The target is a UrcA family protein from Xanthobacteraceae.

Target sequence: MRSLILALVGAGVMTSAAQAEPILPAQDRAGALLKYQLLVVQDRRATLEAFTGKSMRNQAVFQNLDACTLRQTTEDGAAGMRLSKVIAACVKELNL

Starting antibody Fv, with heavy (HC) and light (LC) chains each numbered sequentially: VH: QVQLQESGGDLVKPGGSLRLSCAASGFTSDYPAMNWVRQAPGKGLEWLSSISRRGNDKNYADSVKGRFTISRDNAKNSLYLQMNSLRAEDTAVYYCARPDFERGLGFALAYWGQGTLVTVSS VL: QSALTQPPSASGSPGQSVTISCTGTSSDTGKYGGVSWYQQHPGKAPKLMIYEDSLRPSGVPDRFSGSKSGNTASLTVSGLQAEDEADYFCSSVREGNRYVFGGGTKLTVL

Here is the predicted structure of the unmutated complex.
């Protein structure tokens, strides 16, 4: 069963509290790597799955790829790095 | 075993300068972003500054911007804080701290030194 | 003035539970950034107790738990023991390796 979507009620639009969500490949623009650093673990996992097309259910695979990706957020010039290129470089480094 | 040890805390007069060091040991090949955090006596924690892995992206809290300079020397596994134009409100214990991505702890500050006391007094 | 608001004190008797709140903006405690919690005994460095809202580092007892709802994070200490008497700080990270701390809560075990 997929996510429940709140319906519009009456004349108003229901608003919910803002929440972080995974970054999708279509959203891979300048600043995406720095946004990755702000995601909670659930959304980082989903982001890595979306960018790699691989399951991140294996904890060791996820933890290593996530650690590599997070390290890149602390590099000089991280604001200009593309998240897809960082993830691809980390996949290559880890032989995934 | 990963360890951080601050040094260089001293008694200085207002308007004076001081340079703090933080020596890191037990790290492998990871050069993490590093941070300075201070705590005035009886007060809370105040983040002061961070520095990128290679040392060229630096950030400062407004309270110290323009007076303090963070730097690092990765060959020596050392972090520095140059403090100029010191004032009484800079009196605090100064800590270095860093995250641990390899343990999966995200950006939480997993490692702290024991602190070095800076006292600014006439 | 701290960007993260904590009560200045909290107390409980041995064996009871105490919850400490930490409230920030949507960007600090809501939409972005996992909240961390640090324990600090007098004269000691802070120790990481909770990260990313609810996760415990290895070695932290499971009687320490974290949660977040809306813009408010909470640290709950259950089964209070004398050694839990300490200062507790919440923290979040902002973009670019910038940290913010709450003002701290002194927990007293009665």
């Amino acid at each position: 069963m997929r996510s429940l979507i709140l319906a519009l009620v009456g004349a108003g639009v229901m608003t919910s509290a803002a929440q972080a969500e995974p970054i999708l490949p279509a959203q891979d623009r300048a600043g995406a790597l720095l946004k990755y650093q702000l995601l909670v673990v659930q959304d980082r996992r989903a982001t890595l799955e979306a960018f790699t097309g691989k399951s991140m259910r294996n904890q060791a695979v996820f933890q290593n790829l996530d650690a590599c990706t997070l390290r890149q957020t602390t590099e000089d010039g991280a604001a200009g790095m593309r998240l897809s290129k960082v993830i691809a470089a980390c996949v290559k480094e880890l032989n995934l | 075993q990963v360890q951080l040890q601050e040094s260089g805390g001293d008694l200085v007069k207002p308007g004076g300068s001081l340079r703090l060091s933080c020596a890191a040991s037990g790290f492998t090949s990871d050069y993490p972003a590093m941070n300075w955090v201070r705590q005035a006596p009886g007060k809370g924690l105040e983040w002061l500054s961070s520095i990128s892995r290679r040392g060229n992206d630096k950030n400062y809290a407004d309270s110290v911007k323009g007076r303090f300079t963070i730097s690092r020397d990765n060959a020596k596994n050392s972090l520095y804080l140059q403090m100029n134009s010191l004032r009484a409100e800079d009196t605090a214990v100064y800590y270095c701290a860093r995250p641990d991505f390899e343990r999966g702890l995200g950006f939480a500050l997993a490692y702290w030194g024991q602190g070095t006391l800076v006292t600014v007094s006439s | 003035q701290s960007a993260l608001t904590q009560p200045p004190s909290a107390s409980g008797s041995p064996g009871q539970s105490v919850t400490i709140s930490c409230t920030g903006t949507s960007s600090d405690t809501g939409k972005y950034g996992g909240v961390s919690w640090y324990q600090q005994h007098p004269g000691k460095a802070p120790k990481l107790m909770i990260y990313e809202d609810s996760l415990r580092p290895s070695g932290v007892p499971d009687r320490f738990s974290g949660s977040k709802s809306g813009n408010t994070a909470s640290l709950t200490v259950s089964g209070l023991q004398a050694e839990d008497e300490a200062d507790y700080f919440c923290s979040s990270v902002r973009e670019g390796n910038r940290y913010v701390f709450g003002g701290g809560t002194k927990l007293t075990v009665l």

Every structure and effect described here comes from computer prediction rather than measurement.

The first step mutates LC Val93 to Leu, and the modelled interaction gets much weaker. Valine sits in CDR-L3, just grazing the target's Leu38. With leucine there, the antibody no longer has a convincing placement on the target. The longer side chain may not fit the available space, though there are no reliable new contacts to confirm this.

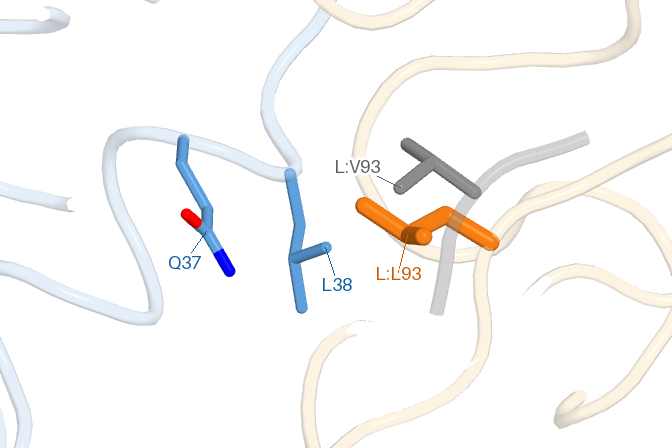
LC Val93 to Leu near target Gln37 and Leu38, with the old side chain in gray, the new one in orange and target residues in blue. The close-ups each come from a single predicted structure, whose polar contacts are dashed; some don't hold up in repeat predictions, and the text doesn't count them.

Nearby in the same loop, LC Glu95 to Leu is predicted to be harmful. The glutamate only brushes Leu34 and Leu38 on a target helix, while leucine packs against both, and LC Lys31 loses touch with target Gln19. Matching leucine with leucines looks sensible, but the target's Lys35 is also close, so this spot may prefer a negative charge to extra hydrophobic contact.

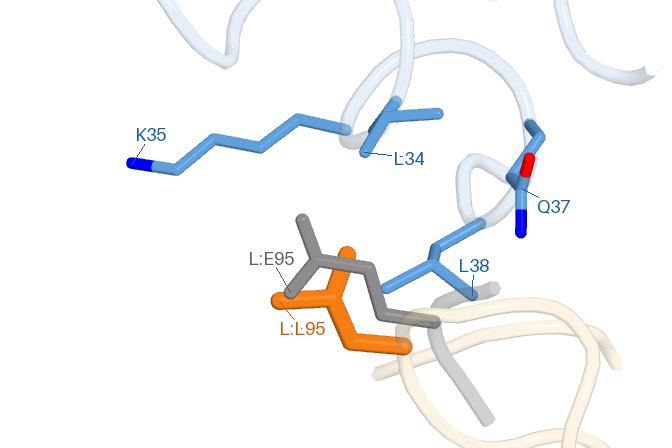
LC Glu95 to Leu beside target Leu34, Lys35, Gln37 and Leu38.

Changing HC Phe101 to Val gives a poorer predicted binder. This CDR-H3 ring lies across Ala67, Leu70, Arg71 and Thr74 on a target helix, whereas valine reaches only Leu70. LC Lys31 also slips off target Ala18 and Gln19. Valine is still hydrophobic, but it is probably too small to cover a patch spanning successive helical turns.

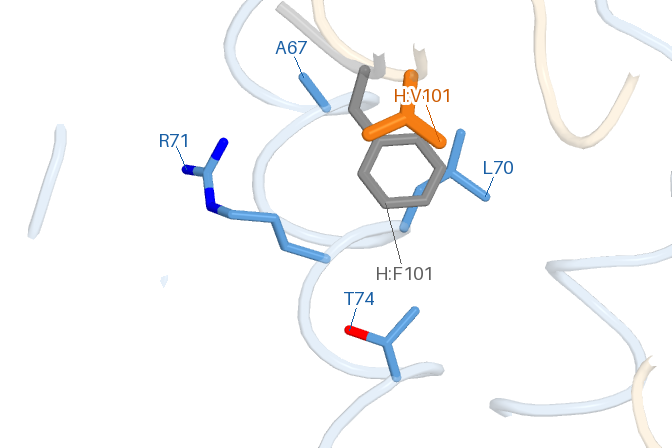
HC Phe101 to Val against target Ala67, Leu70, Arg71 and Thr74.

HC Arg53 to His is expected to reduce affinity sharply. From CDR-H2, the arginine forms a salt bridge with target Glu75, packs against Thr74 and Glu75, and shares a backbone hydrogen bond with Thr74, all despite the like charge of target Arg71 nearby. The histidine variant yields no dependable complex. Being shorter and mostly uncharged, histidine is unlikely to sustain the salt bridge.

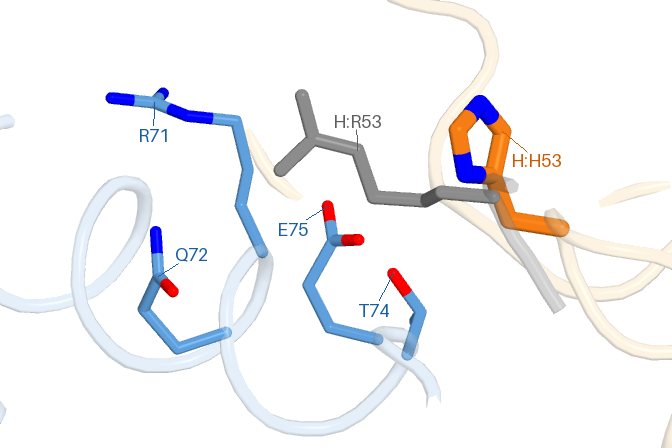
HC Arg53 to His near target Arg71, Gln72, Thr74 and Glu75.

With LC Lys31 to Gly, the antibody is predicted to bind far worse. The lysine, in CDR-L1, rests against target Ala18 and Gln19, and its backbone hydrogen bonds to that of Ala20. After the mutation, the binding position becomes uncertain. Glycine could in principle keep the backbone bond, but it removes the side chain packing and may leave the loop too flexible.

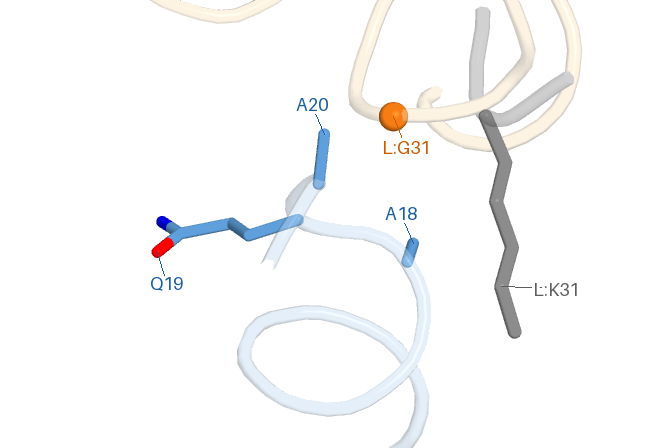
LC Lys31 to Gly alongside target Ala18, Gln19 and Ala20.

The modelled interaction also weakens with HC Arg54 to Ser. This CDR-H2 arginine makes a salt bridge to target Glu75, which serine trades for a hydrogen bond to Asp76. HC Asp57 adds a backbone hydrogen bond to Asp76 as well, but HC Arg53 stops packing on target Thr74, and LC Lys31 comes away from Ala18 and Gln19. The new bonds apparently cannot make up for these losses and the missing positive charge beside an acidic loop.

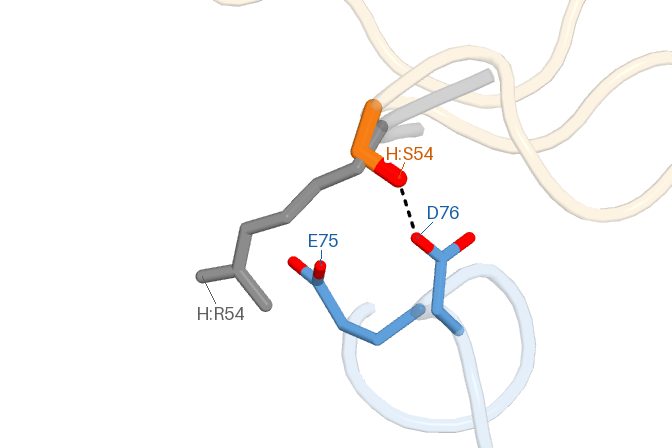
HC Arg54 to Ser next to target Glu75 and Asp76.

HC Ser52 to Asp is predicted to be very harmful. The serine's small hydroxyl group, also in CDR-H2, hydrogen bonds to target Asp76. Aspartate would bring a negative charge up against both Asp76 and Glu75, and repulsion is a plausible reason why no credible bound arrangement emerges.

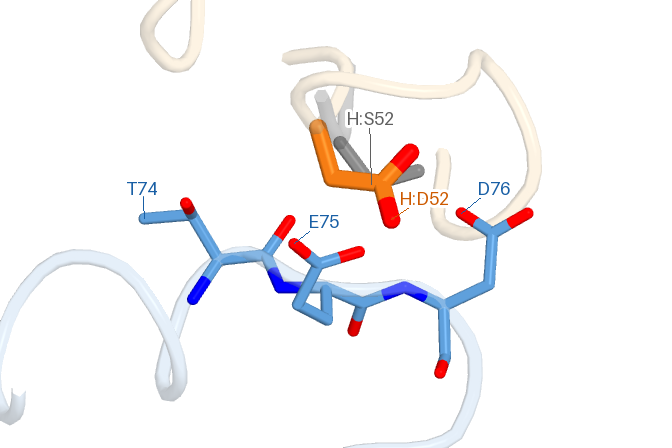
HC Ser52 to Asp, overlaid on the parent's pose, with target Thr74, Glu75 and Asp76.

In CDR-H1, HC Ala33 to Arg is expected to lower affinity. Alanine's methyl group sits directly against target Thr74, and the arginine variant cannot be placed on the target with any certainty. A positive charge might seem attractive so near the acidic loop, but a site that accommodates a methyl probably lacks room for a long, charged side chain.

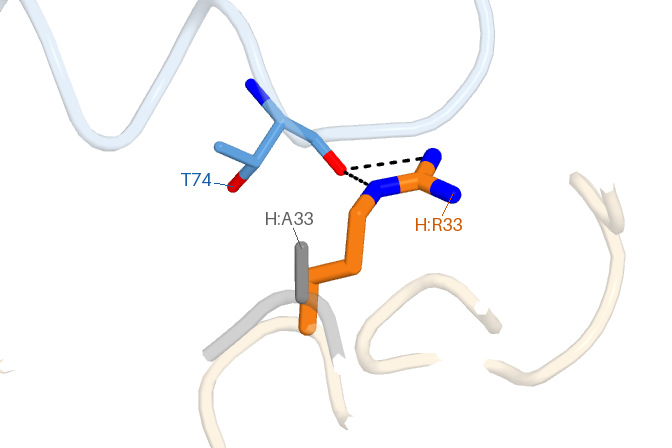
HC Ala33 to Arg facing target Thr74.

The next step, HC Ser52 to Pro, is predicted to be harmless, though no improvement. Proline gives up the hydrogen bond to target Asp76 and packs against Glu75 and Asp76 instead. Around it, HC Arg53 loses its hold on target Thr74 and HC Asn56 loses a hydrogen bond to Asp76, while HC Asp57 gains a backbone bond to Asp76 and LC Asn97 meets Thr74. The exchanges seem to balance, suggesting that a compact, uncharged residue can do without the hydroxyl. The parent sequence keeps serine.

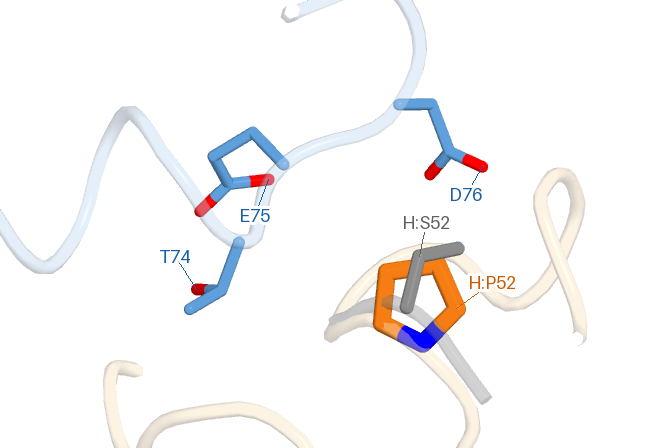
HC Ser52 to Pro beside target Thr74, Glu75 and Asp76.

LC Gly34 to Thr leaves predicted binding about the same. Glycine, in CDR-L1, hardly reaches target Val40, and threonine supplies a side chain to pack against it. HC Ser52 and Arg54 also gain contact with target Asp76. However, LC Gly33 loses its backbone hydrogen bond to target Leu38 and HC Arg53 its packing on Thr74, which may cancel the benefit. The mutation is not carried forward.

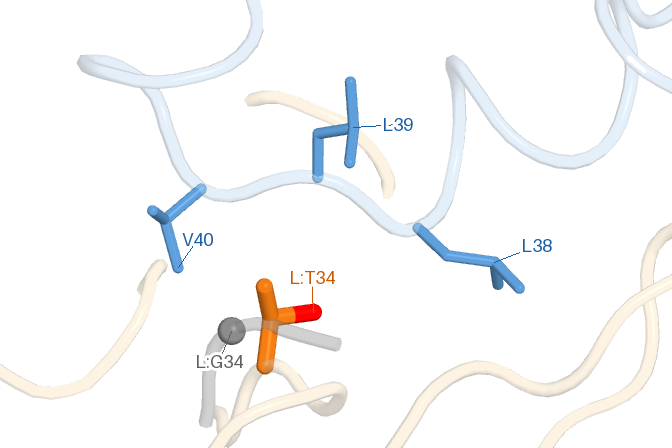
LC Gly34 to Thr near target Leu38, Leu39 and Val40.

Shortening LC Leu55 to Val makes for a poorer predicted binder. The leucine in CDR-L2 has only glancing contact with target Val41, and valine makes no consistent contact at all. LC Lys31 also lets go of target Ala18. Leucine's reach may matter at this edge of the interface, although such small contact changes do not fully explain the result.

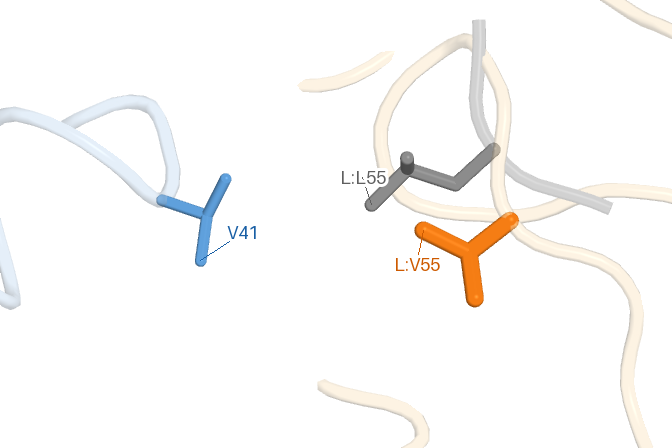
LC Leu55 to Val opposite target Val41.

When the mutation is HC Phe101 to Trp, the modelled interaction gets far weaker. Phenylalanine's packing on target Ala67, Leu70, Arg71 and Thr74 gives way to a complex with no well-defined geometry. Tryptophan's double ring may be too bulky here. Together with the valine result, this suggests a site with narrow limits on size.

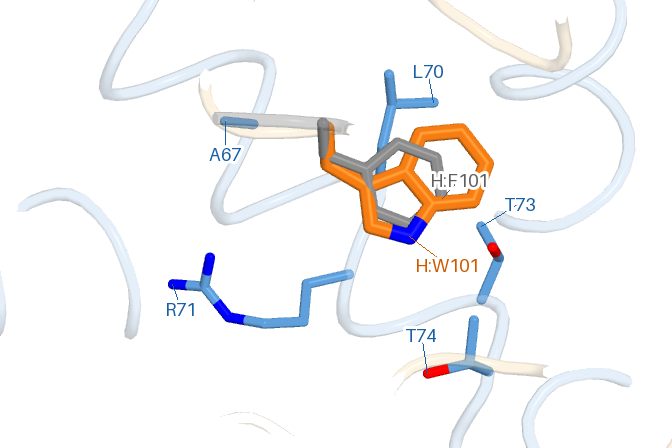
HC Phe101 to Trp with target Ala67, Leu70, Arg71, Thr73 and Thr74.

HC Gly104 to Asn is expected to have little effect on affinity. Asparagine packs against target Gln63, which the CDR-H3 glycine scarcely touches. HC Ser52 and Arg54 engage target Asp76 more closely, and HC Asp57 moves clear of its like charge, but HC Phe101 loses target Ala67 and LC Lys31 loses Gln19. The position seems to tolerate a polar side chain without profiting from it, so glycine stays.

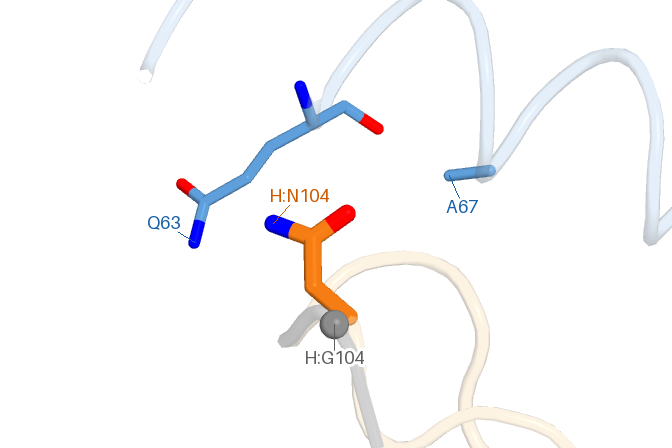
HC Gly104 to Asn near target Gln63 and Ala67.

Also in CDR-H3, HC Phe107 to Met is predicted to be helpful, and it becomes part of the parent sequence. Phenylalanine touches target Gln37, Leu70 and Thr74, while methionine holds on to Gln37 alone. Elsewhere, HC Ser52 gains packing on target Asp76 and HC Arg53 loses it on Thr74. The contacts offer no clear explanation. Perhaps a flexible hydrophobic chain settles between the target's helices more easily than a rigid ring.

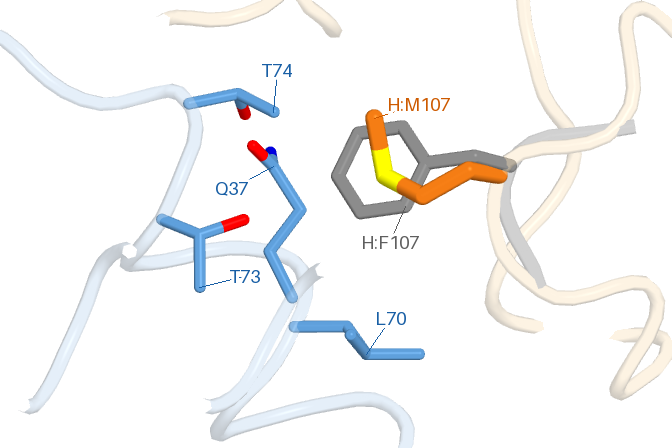
HC Phe107 to Met among target Gln37, Leu70, Thr73 and Thr74.

Against this new parent, HC Phe101 to Tyr is predicted to bind much worse. Tyrosine packs on the same target residues as phenylalanine, namely Ala67, Leu70, Arg71 and Thr74, so the contacts do not account for the drop. The added hydroxyl may be crowded, or buried without a hydrogen bonding partner. Smaller, larger and more polar replacements have now all fared worse than phenylalanine.

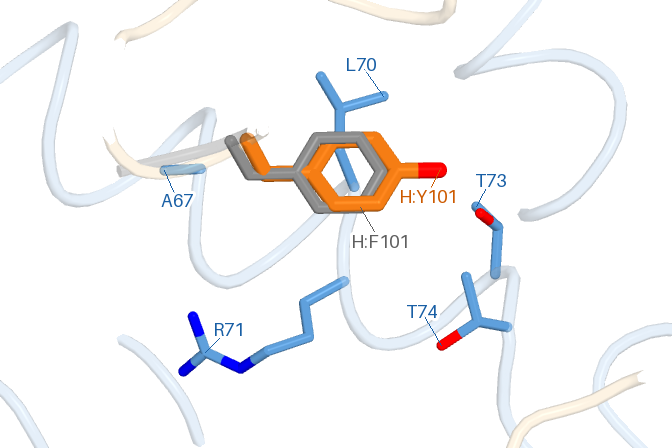
HC Phe101 to Tyr against target Ala67, Leu70, Arg71, Thr73 and Thr74.

HC Ser52 to Ile is expected to reduce affinity greatly. In the current parent, serine nestles against target Glu75 and Asp76 and hydrogen bonds to the latter. With isoleucine, the docking becomes unreliable. Since proline is tolerated without a hydroxyl, the likelier problem is a bulky, branched hydrophobic group pushed into a tight polar space.

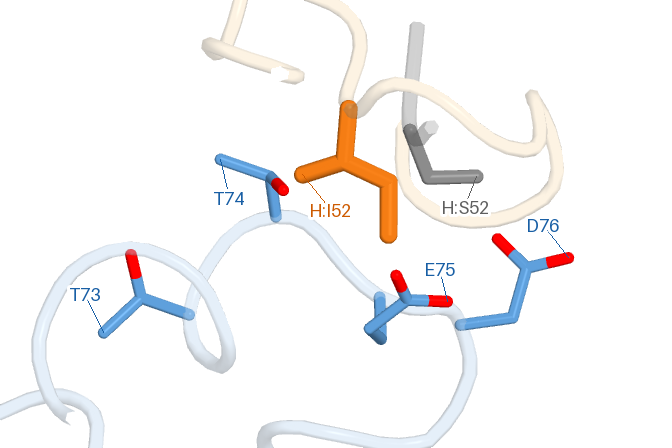
HC Ser52 to Ile beside target Thr73, Thr74, Glu75 and Asp76.

HC Arg54 to Lys gives a better predicted binder and joins the parent sequence. By now the arginine has lost its earlier salt bridge and only skims target Glu75 and Asp76. Lysine packs on Asp76 and hydrogen bonds to it through the backbone. LC Val93 also gains contact with target Gln37, while HC Arg53 loses its backbone bond to Thr74 and HC Phe101 leaves Ala67. Unlike serine, lysine preserves the positive charge, and its slimmer tip may suit the acidic loop better than arginine's.

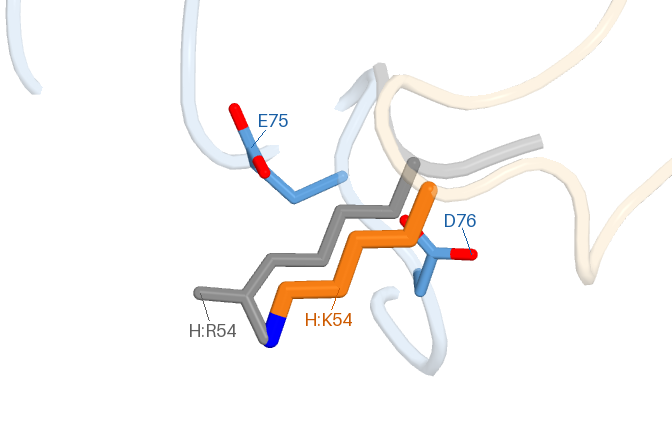
HC Arg54 to Lys next to target Glu75 and Asp76.

With LC Gly34 to Pro, the modelled interaction gets stronger, and the mutation is kept. Where glycine is almost out of reach of target Val40, proline packs against both Leu39 and Val40, and LC Glu95 forms a salt bridge with target Lys35. In exchange, LC Tyr32 leaves target Leu38 and Leu39, LC Gly33 loses its backbone bond to Leu38, and HC Asp57 approaches the like charge of Asp76. Threonine also reached Val40 in an earlier parent without any gain, so proline's advantage may lie in its wider hydrophobic contact or in stiffening the loop.

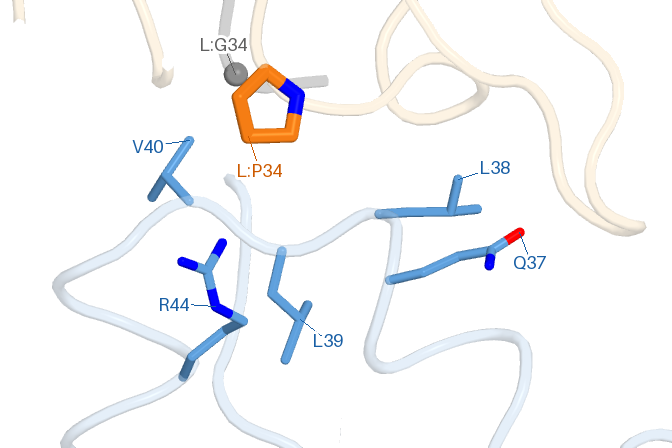
LC Gly34 to Pro with target Gln37, Leu38, Leu39, Val40 and Arg44.

The best design overall combines HC Phe107 to Met, HC Arg54 to Lys and LC Gly34 to Pro. It is predicted to bind far better than the starting antibody, and its interface is modelled with confidence.

Final sequence: VH: QVQLQESGGDLVKPGGSLRLSCAASGFTSDYPAMNWVRQAPGKGLEWLSSISRKGNDKNYADSVKGRFTISRDNAKNSLYLQMNSLRAEDTAVYYCARPDFERGLGMALAYWGQGTLVTVSS VL: QSALTQPPSASGSPGQSVTISCTGTSSDTGKYGPVSWYQQHPGKAPKLMIYEDSLRPSGVPDRFSGSKSGNTASLTVSGLQAEDEADYFCSSVREGNRYVFGGGTKLTVL

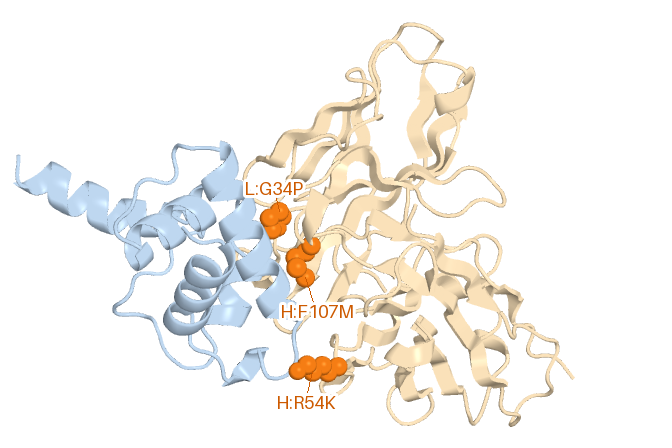
The whole final complex, with the target in pale blue, the antibody in pale orange and the mutated side chains as orange spheres.

At the target's acidic Glu75 and Asp76 loop, the predictions favor positive charge and hydrogen bonding from CDR-H2. That means arginine at HC 53 for the salt bridge, lysine at HC 54, and a compact, uncharged serine or proline at HC 52, with HC Gly55 and Asn56 adding bonds to Asp76. On the helix carrying target Leu70, Arg71 and Thr74, they favor closely sized hydrophobic groups: phenylalanine at HC 101, alanine at HC 33, and a flexible methionine at HC 107, which spans Gln37 and Thr74 in the final model.

On the light chain side, the preferred residues are proline at LC 34 against target Leu39 and Val40, and valine at LC 93 beside Gln37, which also hydrogen bonds to LC Gly96 and Asn97. Glutamates at LC 95 and LC 52 pair with target Lys35 and Arg44, though the latter pairing is untested by mutation. The predictions argue against acid or bulk at HC 52, against larger residues at HC 33 and LC 93, and against giving up the charges at HC 53, HC 54 and LC 95. They also discourage trimming LC Lys31 or Leu55, or replacing HC Phe101, even with another aromatic ring.